Interviewer: The target is a DUF2325 domain-containing protein from Peptostreptococcaceae: MSIVIYGGHDRMERIYIDEAKKIGLKAKVYTYGRNDMTKSIGKSDMVLIFTDTISHKIASTISKEAKKKNIPVIVCHNSSKTSFKNTIKEFVS

The starting nanobody, numbered sequentially like the target, is: ELQLVESGGGLVQAGGSLTVSCAASGRTSDIGAMAWSRQAPGKERELVAGIFNNGRTAYADTVKGRFTISRDNAKNTLYLQMNSLKPEDTAMYYCAASDDNVIDDGGGYDYWGQGTQVTVSG

The predicted pose of the binder on its target:
């Protein structure tokens, strides 16, 4: 199973990848907007957006692309390690 | 337009159980995610639980293991089974829906019900 994560601080990228790996998830993290940031959505099982660190316009673009491909999206206002762990644990259960 | 109407709220003793329901009517095709949010007096609205159109669920930490969200697509009805209720679960419980299959802990849903009051005494 795979997850694409948008947002979080740059230093959190490795933390998100490592925590996802502990429960069997392959994670890809975009801590800032990029030209090709939506390419991975269609092959993912879930999208996670941290709105405390990413603009509404970028979040809207991601949500629209996920809708086109029928990919579930979770929007979170808390990008902490604990919030992330709890969120992804819910998804795999 | 999609309309959401909650029911099943009431007064219950701490440790008790209650099920609230949300009937969807009008344009019920292409409903994406549905969710329950709650607002206690003087507090901000918070996500309780959500369910995607594929049946996957998400729960707030404060309710995990005690509450169960489910949806019946044949009846267009969303449920929240609440067990082991605590006084801090007292709130107005709102049904919400998103066309975009999005669960948002900040309340960014396209449609909202009017709410049903749950009061836990004791």

Designer: All structures and binding outcomes here are computed predictions, not measurements.

Interviewer: Would N to Y at position 101, in the binder's CDR3, hurt binding?

Designer: No, likely no real effect. Both residues make a backbone hydrogen bond with target V73. Tyrosine adds packing against target N70 and I71 and a hydrogen bond to N70, but binder N53 loses its own bond to N70, perhaps cancelling the gain. The starting design remains the template.

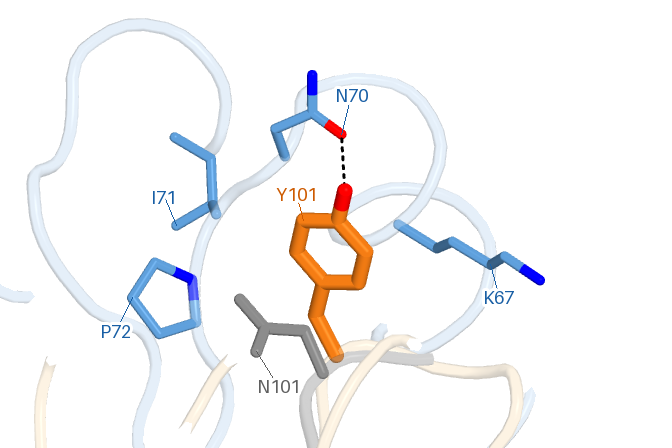
N to Y at position 101, with the old side chain gray, the new one orange, and target K67, N70, I71 and P72 blue. In every panel, a dashed line is a polar contact in that particular model; the discussion ignores those that don't recur across predictions.

Interviewer: Compare F to W at position 52, in CDR2, with the template: which binds more tightly?

Designer: The tryptophan design, by a large predicted margin. Phenylalanine rests against target P72, V73 and I74. The larger indole keeps these, reaches target M46 and F91, and hydrogen-bonds to the V73 backbone, which a phenyl ring cannot do. This becomes the template.

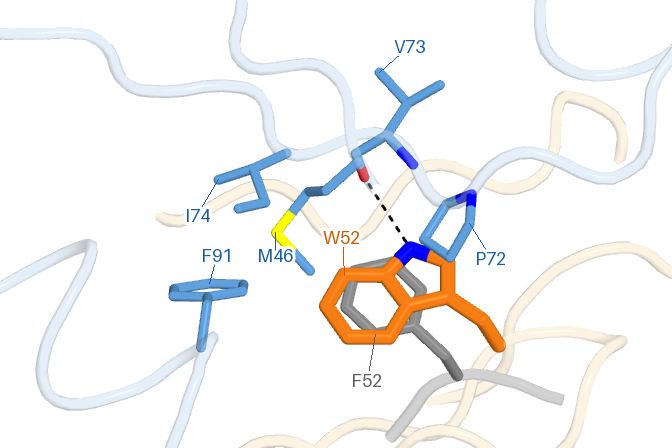
F to W at position 52, with target M46, P72, V73, I74 and F91.

Interviewer: Does D to I at position 99, in CDR3, reduce affinity?

Designer: No, predicted affinity stays about the same. The hydrogen bond to target K67 comes from this position's backbone and survives, though binder D30 loses its salt bridge to K67. The template stays.

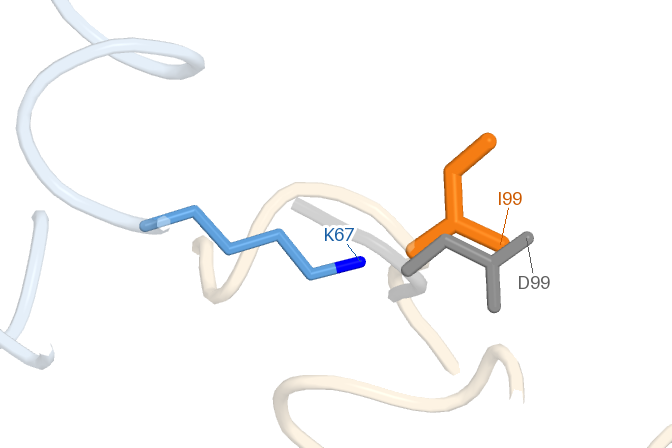
D to I at position 99, with target K67.

Interviewer: Would D to S at position 104, in CDR3, hurt binding?

Designer: Yes, it's predicted to hurt. Aspartate lies against target V75 and H77 and hydrogen-bonds to H77. Serine only grazes V75, probably being too short to reach the histidine. Aspartate stays.

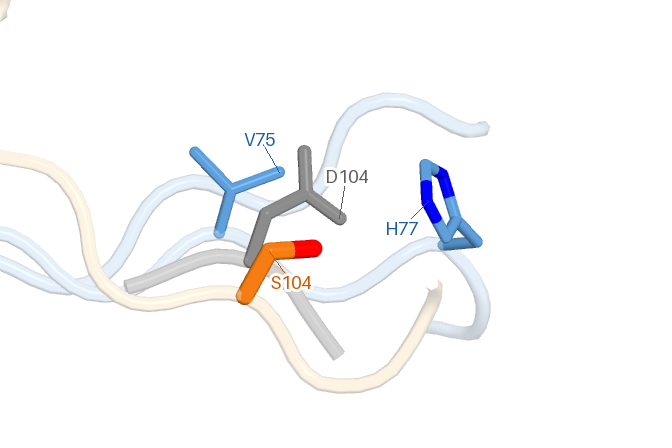
D to S at position 104, with target V75 and H77.

Interviewer: Which binds more tightly, the template or A to K at position 58, in CDR2?

Designer: The template, as modelled. Alanine sits against target F91. Lysine instead forms a salt bridge with target E90, and binder W52 also loses touch with F91. The charge pair apparently cannot repay the lost nonpolar packing.

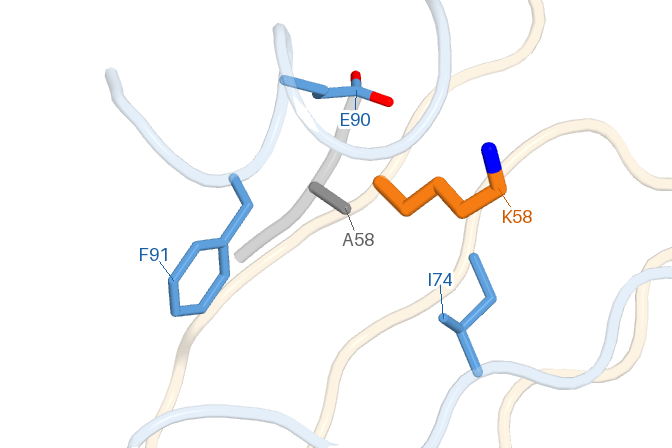
A to K at position 58, with target I74, E90 and F91.

Interviewer: Does D to L at position 99 reduce affinity?

Designer: No, it's predicted to raise it, and this design becomes the template. As with isoleucine, the backbone bond to target K67 persists and binder D30 loses its salt bridge. The contacts don't explain why leucine helps.

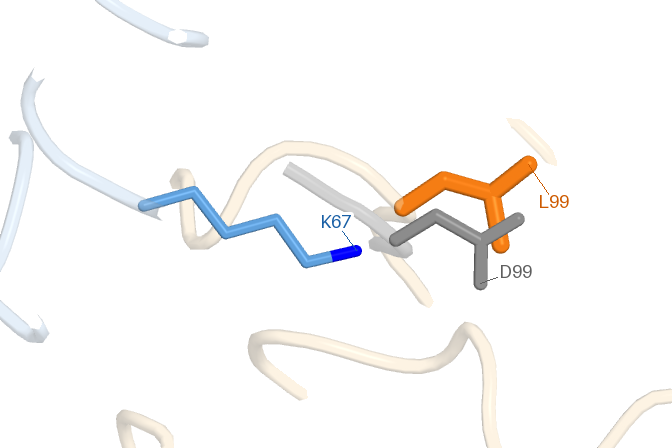
D to L at position 99, with target K67.

Interviewer: Would N to V at position 101 hurt binding?

Designer: Yes, it's predicted to hurt badly. In this template, asparagine leans on target K67 and hydrogen-bonds to the backbones of target I71 and V73. Valine has no polar side chain, which may matter, but the design cannot be placed reliably, so its contacts are unknown. Asparagine stays.

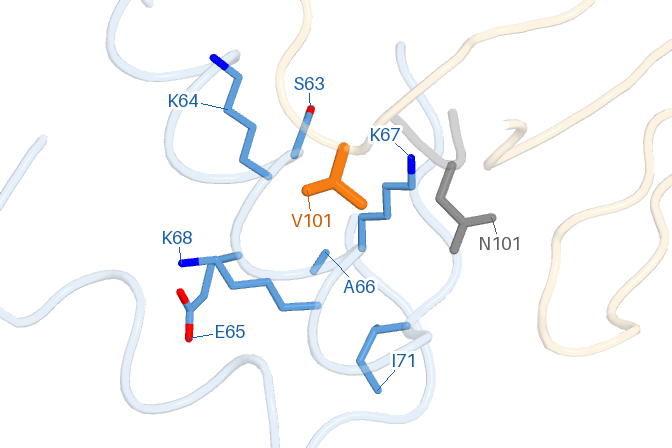
N to V at position 101, laid onto the template's pose, with target S63 through K68 and I71.

Interviewer: Compare D to P at position 104 with the template: which holds tighter?

Designer: The template is expected to. Like serine, proline just brushes target V75 and gives up the packing and hydrogen bond with target H77. That shared loss suggests aspartate's contact with the histidine matters.

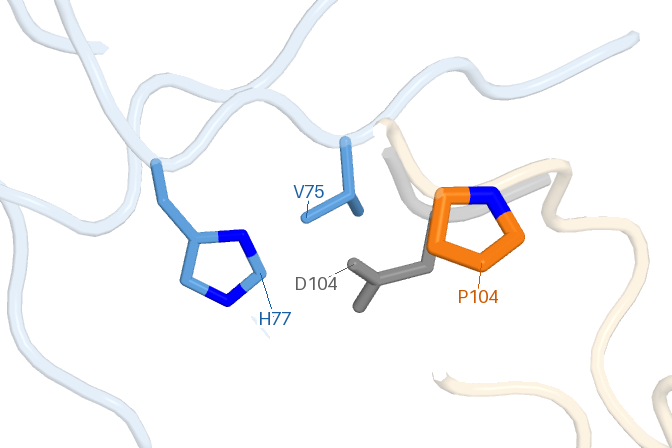
D to P at position 104, with target V75 and H77.

Interviewer: Does G to Y at position 32, in CDR1, reduce affinity?

Designer: Yes, predicted affinity falls sharply. Glycine hardly meets target K67, whereas tyrosine presses against it. However, binder D30, N53 and N54 lose contacts with target K67, N70 and P72, respectively, so the bulky ring may displace its neighbours. Glycine stays.

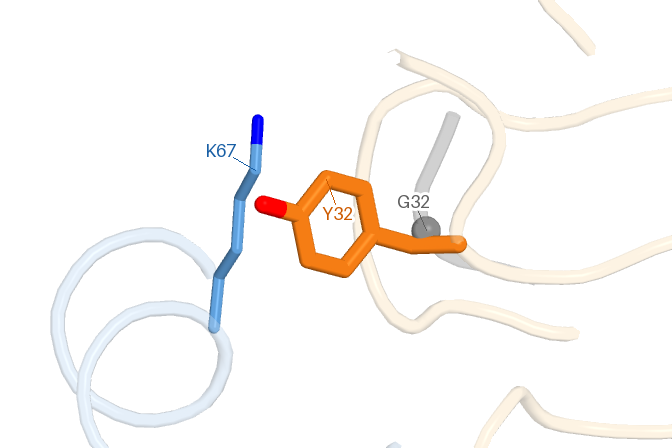
G to Y at position 32, with target K67.

Interviewer: Would W to F at position 52 hurt binding?

Designer: Yes, a large loss is predicted. Phenylalanine still touches target P72, V73, I74 and F91 but lacks the hydrogen bond to the V73 backbone. That points to the indole NH as part of tryptophan's advantage. Tryptophan stays.

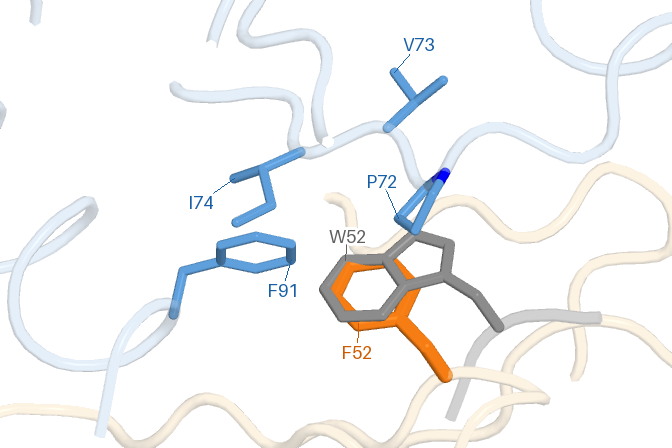
W to F at position 52, with target P72, V73, I74 and F91.

Interviewer: Which binds more tightly, N to Q at position 101 or the template?

Designer: The template, by a wide computed margin. Glutamine keeps the contacts with target K67 and V73, but bonds to target N70 instead of the I71 backbone, while binder N53 loses its N70 bond. One extra methylene seems to misplace the amide.

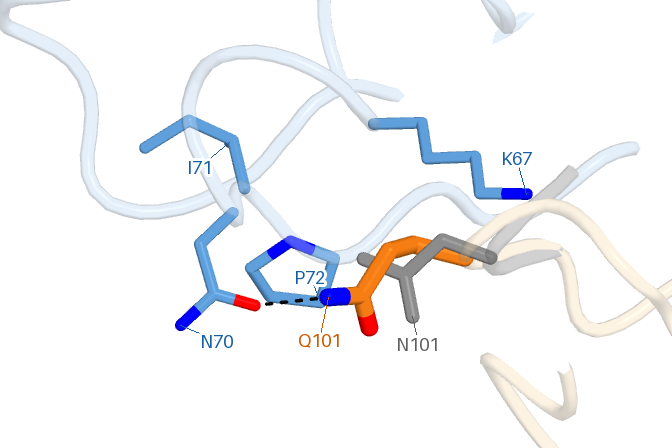
N to Q at position 101, with target K67, N70, I71 and P72.

Interviewer: Does D to P at position 105, in CDR3, reduce affinity?

Designer: No, it's predicted to raise it greatly. Aspartate hydrogen-bonds to the backbones of target V75 and H77 and touches C76. Proline trades these for packing against target I74 and F91, which binder W52 relinquishes. Its nonpolar ring plausibly suits that patch and may stiffen the loop. This becomes the template.

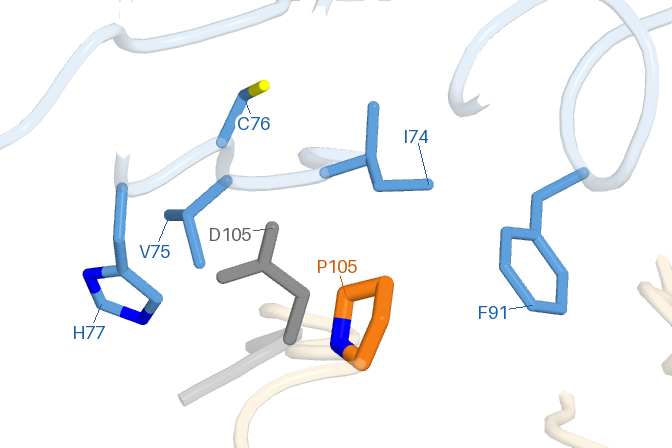
D to P at position 105, with target I74, V75, C76, H77 and F91.

Interviewer: Would V to F at position 102, in CDR3, hurt binding?

Designer: Yes, severely, according to the prediction. Both side chains lie against target V73 and V75, but with phenylalanine, binder W52 and R56 lose target M46, and R56 also loses target M1. The larger ring may shift how the binder sits. Valine stays.

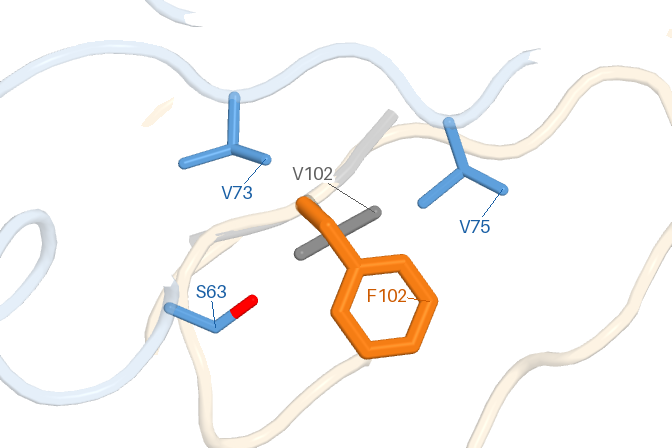
V to F at position 102, with target S63, V73 and V75.

Interviewer: Compare W to I at position 52 with the template: which binds more tightly?

Designer: The template is predicted to, by far. Tryptophan covers target M46, P72 and V73 and bonds to the V73 backbone. Isoleucine offers neither a broad ring nor a side-chain donor, though this explanation is tentative because no dependable binding arrangement emerges.

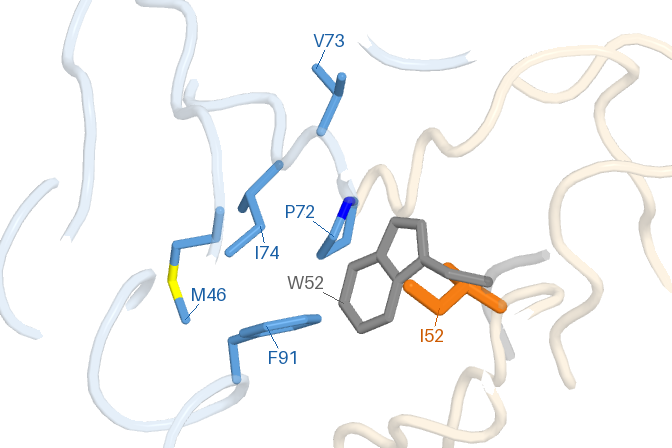
W to I at position 52, with target M46, P72, V73, I74 and F91.

Interviewer: Does R to L at position 56, in CDR2, reduce affinity?

Designer: Yes, modelled affinity drops steeply. Arginine stretches across target M1, M46 and P72 and hydrogen-bonds to the backbone of target V92. Leucine keeps only P72, suggesting that both length and a polar tip count. Arginine stays.

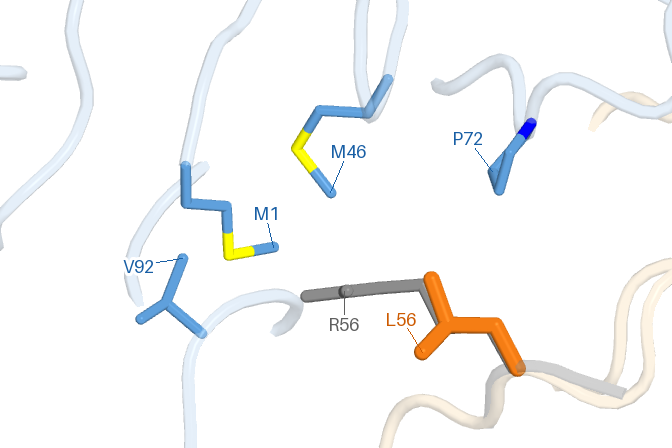
R to L at position 56, with target M1, M46, P72 and V92.

Interviewer: Would N to L at position 101 hurt binding?

Designer: Yes, it's expected to hurt greatly. Leucine keeps the backbone bond with target V73 and touches target N70, I71 and P72, but loses the K67 packing and I71 hydrogen bond. Losing those may be the cost, since asparagine made neither in the starting design, where tyrosine was tolerated. The template stays.

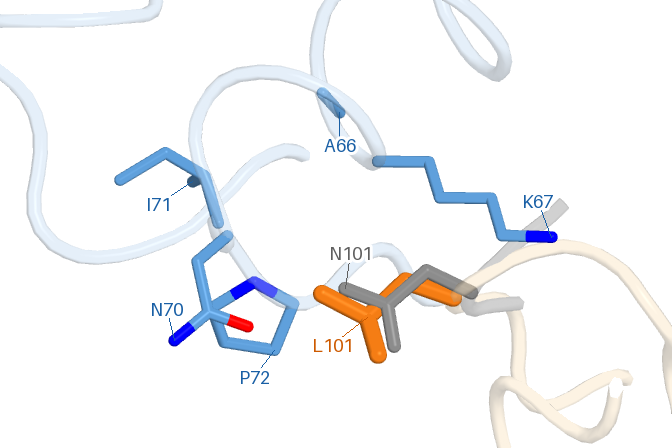
N to L at position 101, with target A66, K67, N70, I71 and P72.

Interviewer: Which design is best overall?

Designer: The one combining F to W at position 52, D to L at position 99 and D to P at position 105, predicted to bind far better than the start: ELQLVESGGGLVQAGGSLTVSCAASGRTSDIGAMAWSRQAPGKERELVAGIWNNGRTAYADTVKGRFTISRDNAKNTLYLQMNSLKPEDTAMYYCAASLDNVIDPGGGYDYWGQGTQVTVSG

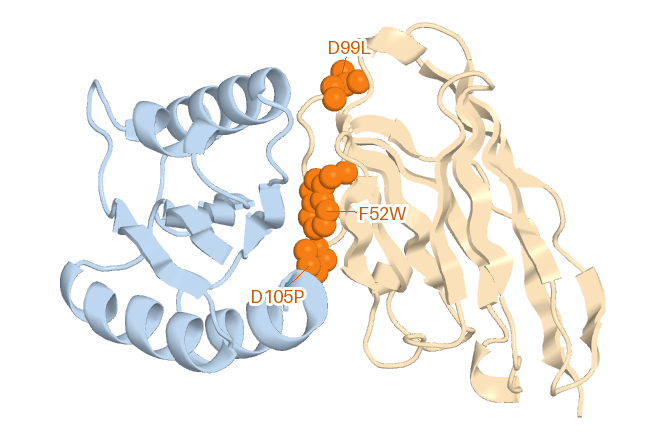
The final complex, with the target pale blue, the binder pale orange, and side chains that differ from the start as orange spheres.

Interviewer: What does this target want from a binder?

Designer: The predictions favor a CDR3 whose backbone pairs with the target strand at V73 and V75, through binder positions 101 and 103. Along that stretch, they prefer asparagine at 101 to bond with target I71, compact valine at 102, aspartate at 104 for target H77, and proline at 105 against target I74 and F91. Leucine helps at 99, for unclear reasons.

In CDR2, they favor side chains that combine packing with a hydrogen bond to the target's backbone: tryptophan at 52 and arginine at 56, both over target M46 and P72. They argue against smaller, purely nonpolar replacements at those two positions, bulky rings at 32 or 102, and lysine at 58, where alanine fits against target F91.